# Fitting a nanobody to a charged face of GTP cyclohydrolase

How does a binder grip a surface where acids, bases and aromatic rings sit side by side? This site on GTP cyclohydrolase from Hyphomicrobiales combines a helical stretch rich in acidic and hydrophobic residues with arginines on a nearby strand and loop. Covering charged groups strips away their water, so a binder generally has to offer them new partners.

Target sequence: MIVISLTYVQPMEEVEKHFDGHIEWLNRHYQAGDFVASGRKVPRTGGVILSHGTIEEVEAICREDPFVAEGVATFELTEVDFSRTLPALEGLKG

Starting nanobody: QVQLVESGGALVQPGGSLRLSCAASGRTSGLKDYRWYRQAPGKEREWVAYIDWEDDEILYEDSVKGRFTISRDDARNTVYLQMNSLKPEDTAVYYCAAFGADFLMFYLYWGQGTQVTVSS

Co-folded model of the target and the binder:
Amino acid sequence: MIVISLTYVQPMEEVEKHFDGHIEWLNRHYQAGDFVASGRKVPRTGGVILSHGTIEEVEAICREDPFVAEGVATFELTEVDFSRTLPALEGLKG
Amino acid sequence: QVQLVESGGALVQPGGSLRLSCAASGRTSGLKDYRWYRQAPGKEREWVAYIDWEDDEILYEDSVKGRFTISRDDARNTVYLQMNSLKPEDTAVYYCAAFGADFLMFYLYWGQGTQVTVSS
């Protein structure tokens, strides 16, 4: 499982120009079964996404994100081997 | 499904004020935030204001800061844009938009827009 941490590096007025494209990108990868969960950081400095795939695959996915491609966000990837989950969340395990 | 209906657009003189309303109906429980956008003839649509539905974070585009105020009424599922000190460059169709999830998909829902004209 890959944890994607997106961080805004431009003002919100620049980020908002690309929000439609970012939603489309999210939907595409949820439908493909790549993304499992996502949410906004608190405070809203970016977002976090949980994804299937290798680091290399997820890096390529992130570079498709209009936020990344247009330079309004950067991303960091962390690979996690979830060893314990509640029964309803077994899908998080490698 | 979410339906957004804007109202309150009018012709006003420079320096005047207007209050726009955006009423949300349908499956509104999944909504996360509301936005106002505007589009002048021949120009790209631009973001104006934002309000987070959960933590009340509010953001404005630089050219409207101090003149426009976004607010909400949870009981009526309505978002407002109070526009003061209006200038000719504020002339545009103003759109309300709301972001949320419906099942496995994310959507930015749009209203049909309301015309604001600032002219003497």

All structures and binding changes here are computed, not measured. Numbering runs sequentially along each chain, without an antibody scheme. Each variant edits the best nanobody so far, called the reference, and only improvements carry forward.

## D56G and L104V

Binder D56, in CDR2, has no stable target contact, while L104, in CDR3, grazes target Y30. Would you expect D56G with L104V to loosen the binder's hold?

Prediction: No, it tightens greatly, and this variant becomes the reference.

Neither new residue adds a contact. Elsewhere, binder W47, Y50 and L59 gain packing against target K17, E16 and E13, respectively, while other contacts disappear. The binder may settle differently, but neither edit can be credited alone.

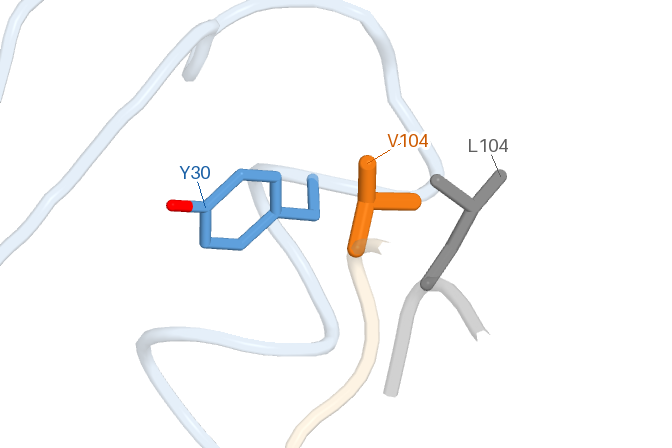
L104V beside target Y30, with the old side chain gray, the new one orange and the target blue. Dashes in these pictures mark polar contacts in a single prediction; only those that persist from model to model count as bonds in the text.

## R35H and Y50F

Binder R35, in CDR1, forms a salt bridge with target E16 and rests against F19. Binder Y50, in CDR2, touches target E16 and hydrogen-bonds to R44. Is this variant an improvement or a regression?

Prediction: A large regression.

No reliable bound arrangement emerges. Histidine is shorter than arginine and mostly neutral, and phenylalanine lacks tyrosine's hydroxyl, so either edit could break a polar link.

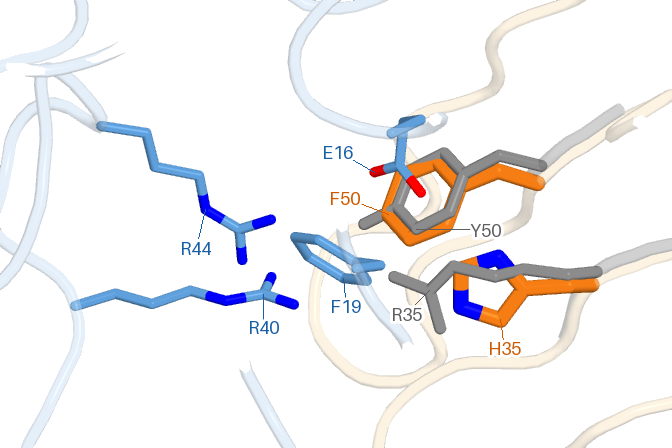
R35H and Y50F with target E16, F19, R40 and R44.

## D33F and F106L

Binder D33, in CDR1, pairs with target R40. Binder F106, in CDR3, lies against target Y30 and makes a backbone hydrogen bond to N27. Can you tell whether these edits damage the interface?

Prediction: Yes, binding likely suffers badly.

The binder cannot be placed with confidence. Added bulk at 33 or the missing ring at 106 could be responsible.

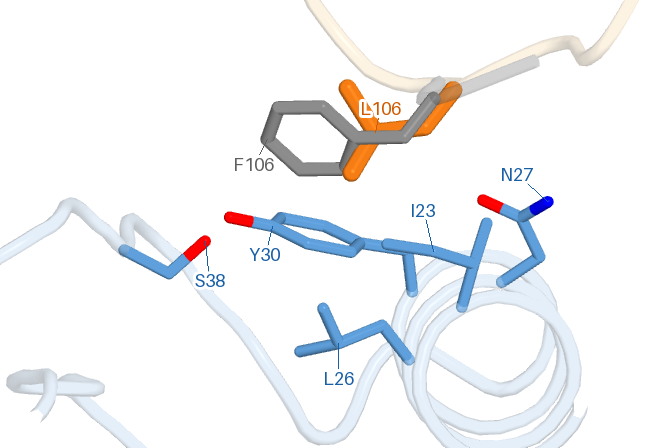
F106L among target I23, L26, N27, Y30 and S38.

## R35Q, Y50V and V104T

Binder R35 and Y50 together engage target E16, F19 and R44, while binder V104 brushes target Y30. Is this variant going to bind worse?

Prediction: Yes, far worse.

Its placement is uncertain. Glutamine cannot form a salt bridge and valine lacks tyrosine's reach, both plausible costs, though the edits are not separated.

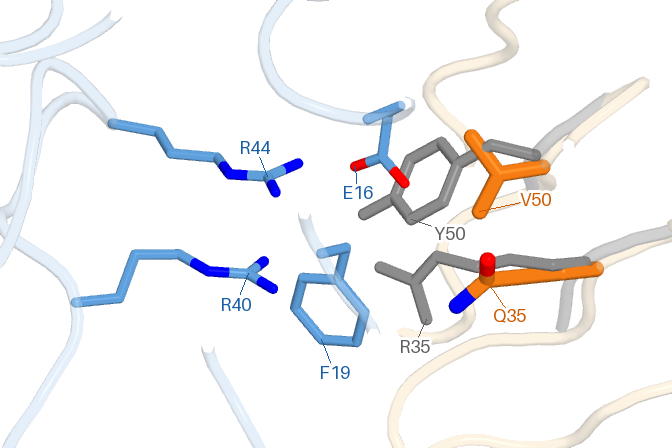
R35Q and Y50V overlaid on the reference pose, with target E16, F19, R40 and R44.

## R35H

Here only binder R35, the partner of target E16 and F19, changes. Would you expect histidine alone to loosen the hold?

Prediction: Yes, it loosens sharply.

Again there is no dependable pose, so this edit does harm even with binder Y50 intact. Arginine's length and positive charge probably both help it engage target E16.

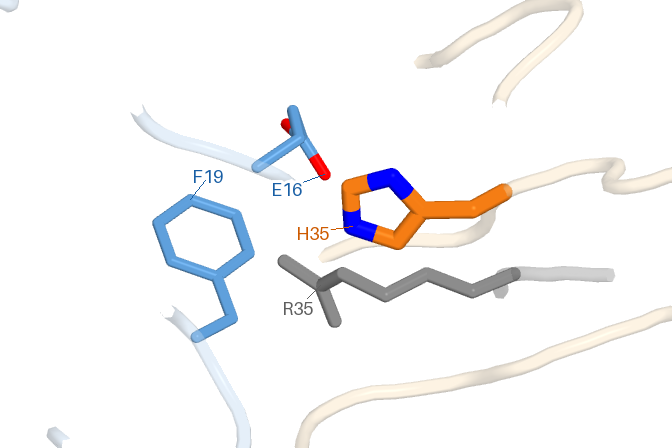
R35H beside target E16 and F19.

## E54S

Binder E54, in CDR2, makes no lasting contact with the target. Is serine an improvement or a regression?

Prediction: An improvement, and E54S joins the reference.

S54 has no steady partner either, but binder F99 now leans on target R40. Thinning out an acidic loop might ease repulsion within it, although the contacts give no direct explanation.

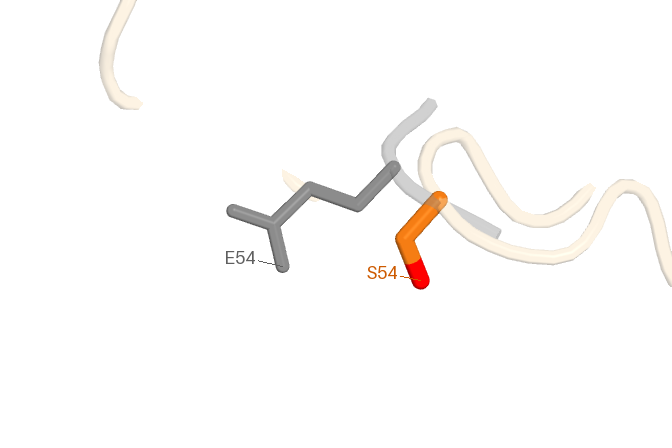
E54S, with no target residue near enough to draw.

## D33W, M105Y and L108N

Binder D33 pairs with target R40. In CDR3, M105 covers target N27, Y30 and Q31, and L108 meets target F19 and D20. Do these edits damage the interface?

Prediction: Yes, binding likely suffers greatly.

W33 and Y105 only skim the target, and N108 loses steady contact. New polar links elsewhere apparently cannot repay the lost packing and salt bridge, but no single edit can be blamed.

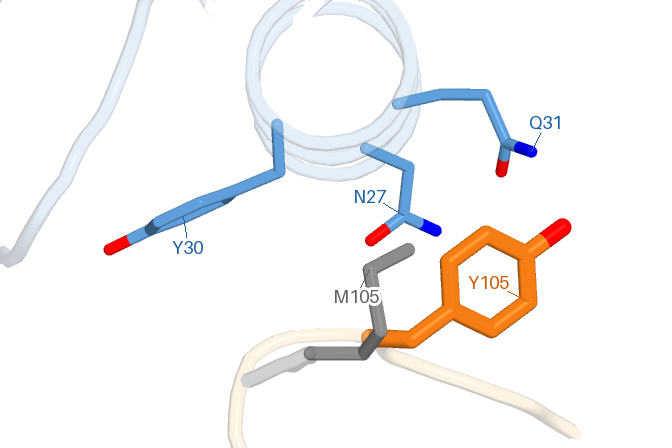
M105Y with target N27, Y30 and Q31.

## D33S, V104E and F106Y

Binder D33 bridges to target R40, V104 grazes target Y30, and F106 sits against target Y30 and S38. Is this variant going to bind worse?

Prediction: No, better, and all three edits enter the reference.

Y106 keeps the ring's contacts and adds a hydrogen bond to the backbone of target S38. S33 and E104 have no stable partners, while binder E57 gains a salt bridge with target R44. The new hydroxyl is a tempting explanation, though it is not tested alone.

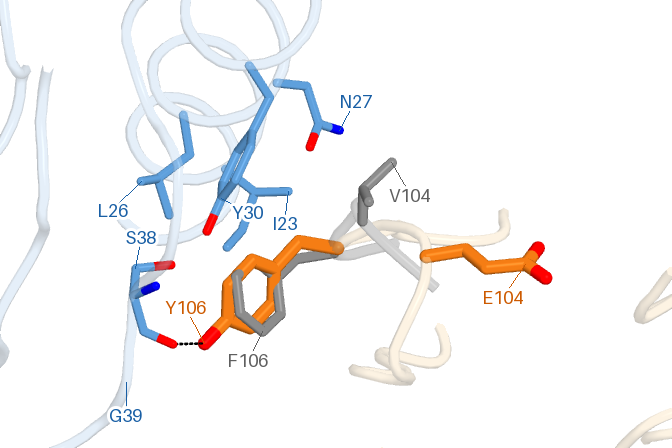
F106Y and V104E with target I23, L26, N27, Y30, S38 and G39.

## D52T

Binder D52, in CDR2, forms a salt bridge with target R40 on the strand. Would you expect threonine to loosen the hold?

Prediction: Yes, it loosens greatly.

T52 hardly reaches R40. Binder D55 and E57 pair with that arginine instead, while contacts with target E16, K17 and D20 are lost. An acid at 52 may hold R40 in a way that also keeps the binder seated on the helix.

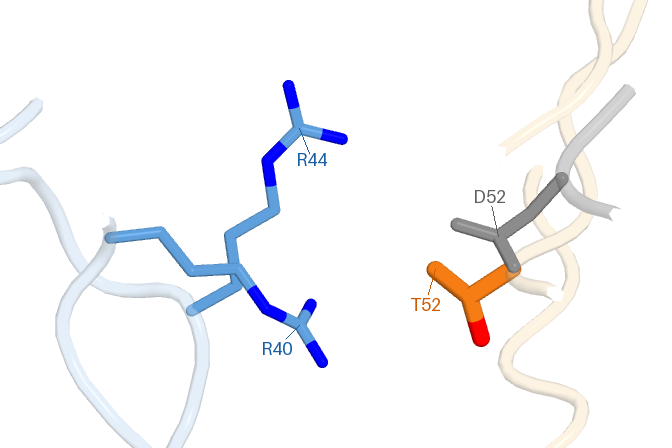
D52T beside target R40 and R44.

## F103E

Binder F103, in CDR3, has no consistent target partner. Is glutamate an improvement or a regression?

Prediction: Neither; it performs on par, and the reference keeps F103.

E103 also finds no partner, which probably explains why so drastic a chemical change matters so little.

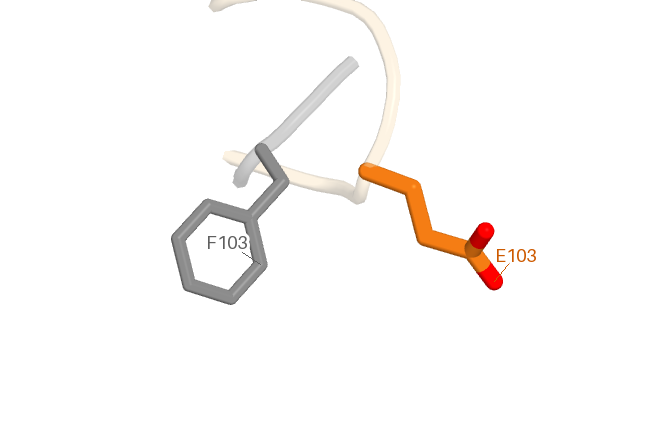
F103E, with no target residue close enough to show.

## L108Y

Binder L108 rests against target D20. Can you tell whether tyrosine damages the interface?

Prediction: Yes, binding likely suffers.

Y108 touches both target F19 and D20, but binder W110 loses its contact with D20. The larger ring may gain its place at a neighbor's expense.

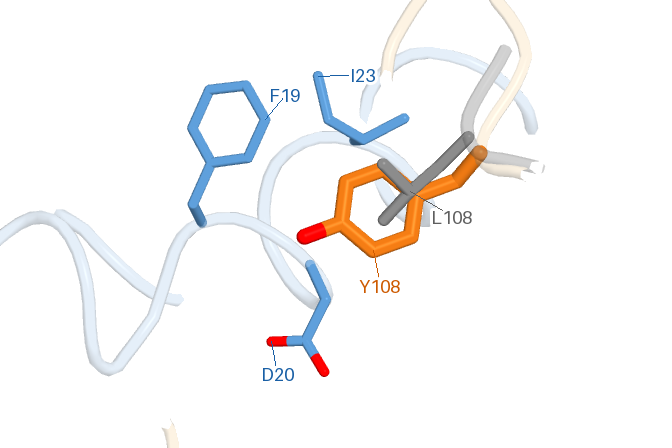
L108Y with target F19, D20 and I23.

## L59W

Binder L59, in CDR2, lies against target M12 and E13. Is the tryptophan variant going to bind worse?

Prediction: No, about equally, so L59 stays.

W59 touches target M12 and R44. Binder Y37 gains a hydrogen bond to target E16, while binder R45 loses its salt bridge with target D20. Such trades seem to cancel.

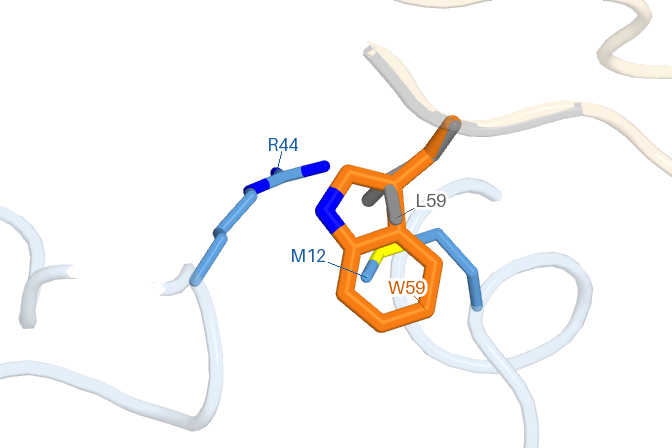
L59W with target M12 and R44, the reference overlaid on the variant's pose.

## R35N, Y50W and D52E

Binder R35, Y50 and D52 make polar links to target E16, R44 and R40, respectively. Would you expect these edits to loosen the hold?

Prediction: Yes, severely.

No trustworthy pose results. Asparagine drops a charge, tryptophan drops a hydroxyl and glutamate extends an acid, so any of these links could be disturbed.

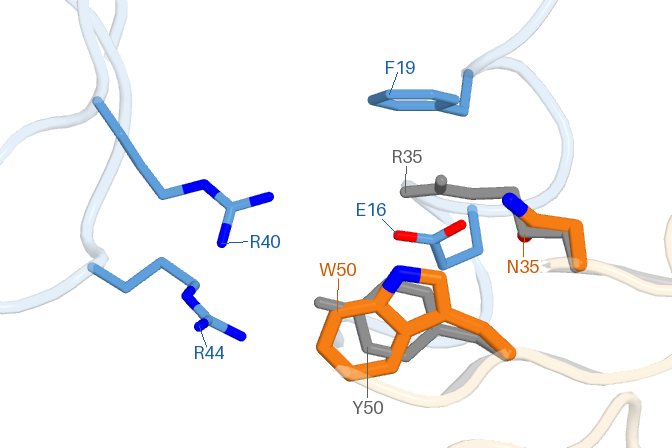
Y50W and R35N overlaid on the reference pose, with target E16, F19, R40 and R44.

## Y50H

Binder Y50 presses against target E16 and hydrogen-bonds to target R44. Is histidine an improvement or a regression?

Prediction: A large regression.

H50 still touches E16, but the bond to R44 is gone. Histidine can form hydrogen bonds, yet it is probably too short to make this one.

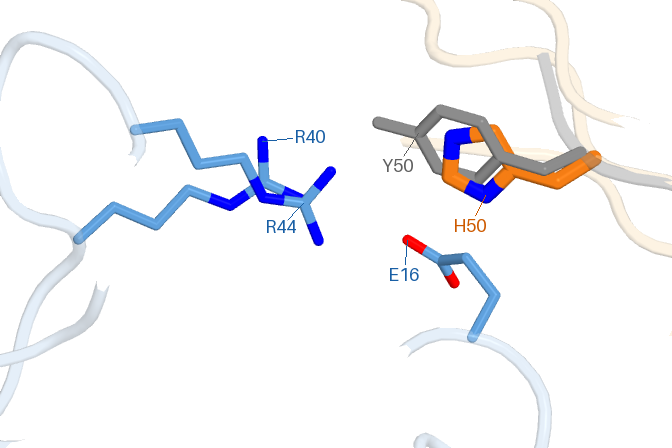
Y50H with target E16, R40 and R44.

## R35F and D55E

Binder R35 engages target E16 and F19, while binder D55, in CDR2, has no steady partner. Do these edits damage the interface?

Prediction: Yes, binding likely suffers heavily.

The pose is unresolved. Phenylalanine would deprive target E16 of its countercharge, a reading that fits every replacement of R35, although D55E may contribute.

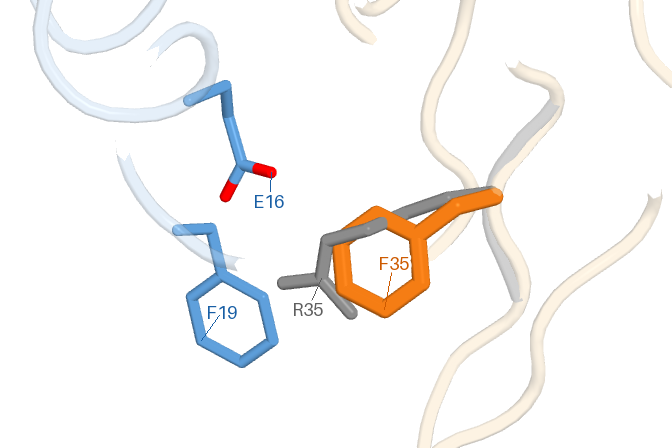
R35F overlaid on the reference pose, with target E16 and F19.

## Y50I

Binder Y50 spans target E16 and R44. Is the isoleucine variant going to bind worse?

Prediction: Yes, far worse.

Like histidine, isoleucine keeps the E16 contact without bonding to R44. Some packing against target E13 and D20 also goes, despite new links to target R40. Touching E16 is apparently not enough.

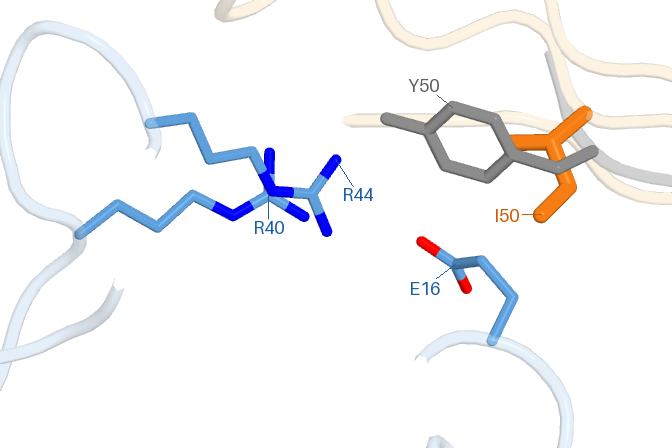
Y50I with target E16, R40 and R44.

## The resulting design

The best design is the D33S, V104E and F106Y variant, which differs from the start by D33S, E54S, D56G, L104E and F106Y. It is predicted to bind far better than the start, with moderate confidence in its modelled interface.

Final sequence: QVQLVESGGALVQPGGSLRLSCAASGRTSGLKSYRWYRQAPGKEREWVAYIDWSDGEILYEDSVKGRFTISRDDARNTVYLQMNSLKPEDTAVYYCAAFGADFEMYYLYWGQGTQVTVSS

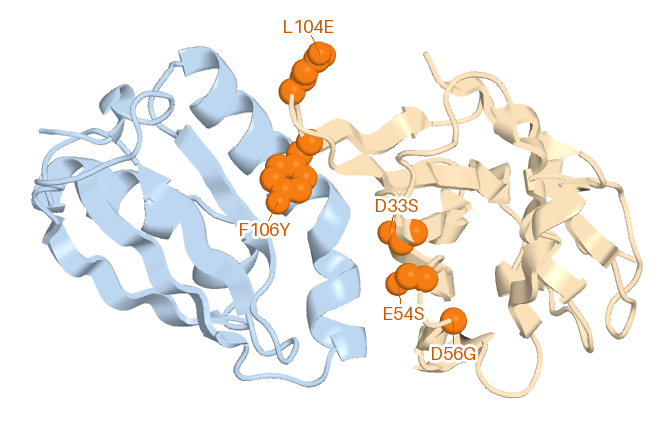
The final complex, with the target pale blue, the binder pale orange and side chains that differ from the start as orange spheres.

## What this target wants from a binder

The predictions favor a precise polar core: arginine at binder position 35 for target E16, tyrosine at 50 for target R44, and aspartate at 52 for target R40. A single edit at each position is enough to cause a large predicted loss.

Around this core, the favored design sets binder W47 and L59 against the start of the target's helical stretch, and binder F99 against target F19 and I23. Binder Y37, R45, L108 and W110 surround target D20, and binder M105 meets target Q31. Tyrosine at 106 offers a ring to target Y30 and a hydrogen bond to the backbone of target S38.

Small residues at binder positions 33, 54 and 56 accompany predicted gains, while F103E and L59W are tolerated. The predictions argue against removing the core's charges, shortening Y50 or putting tyrosine at 108. They also disfavor bulky aromatics at 33, though that evidence comes only from combined edits.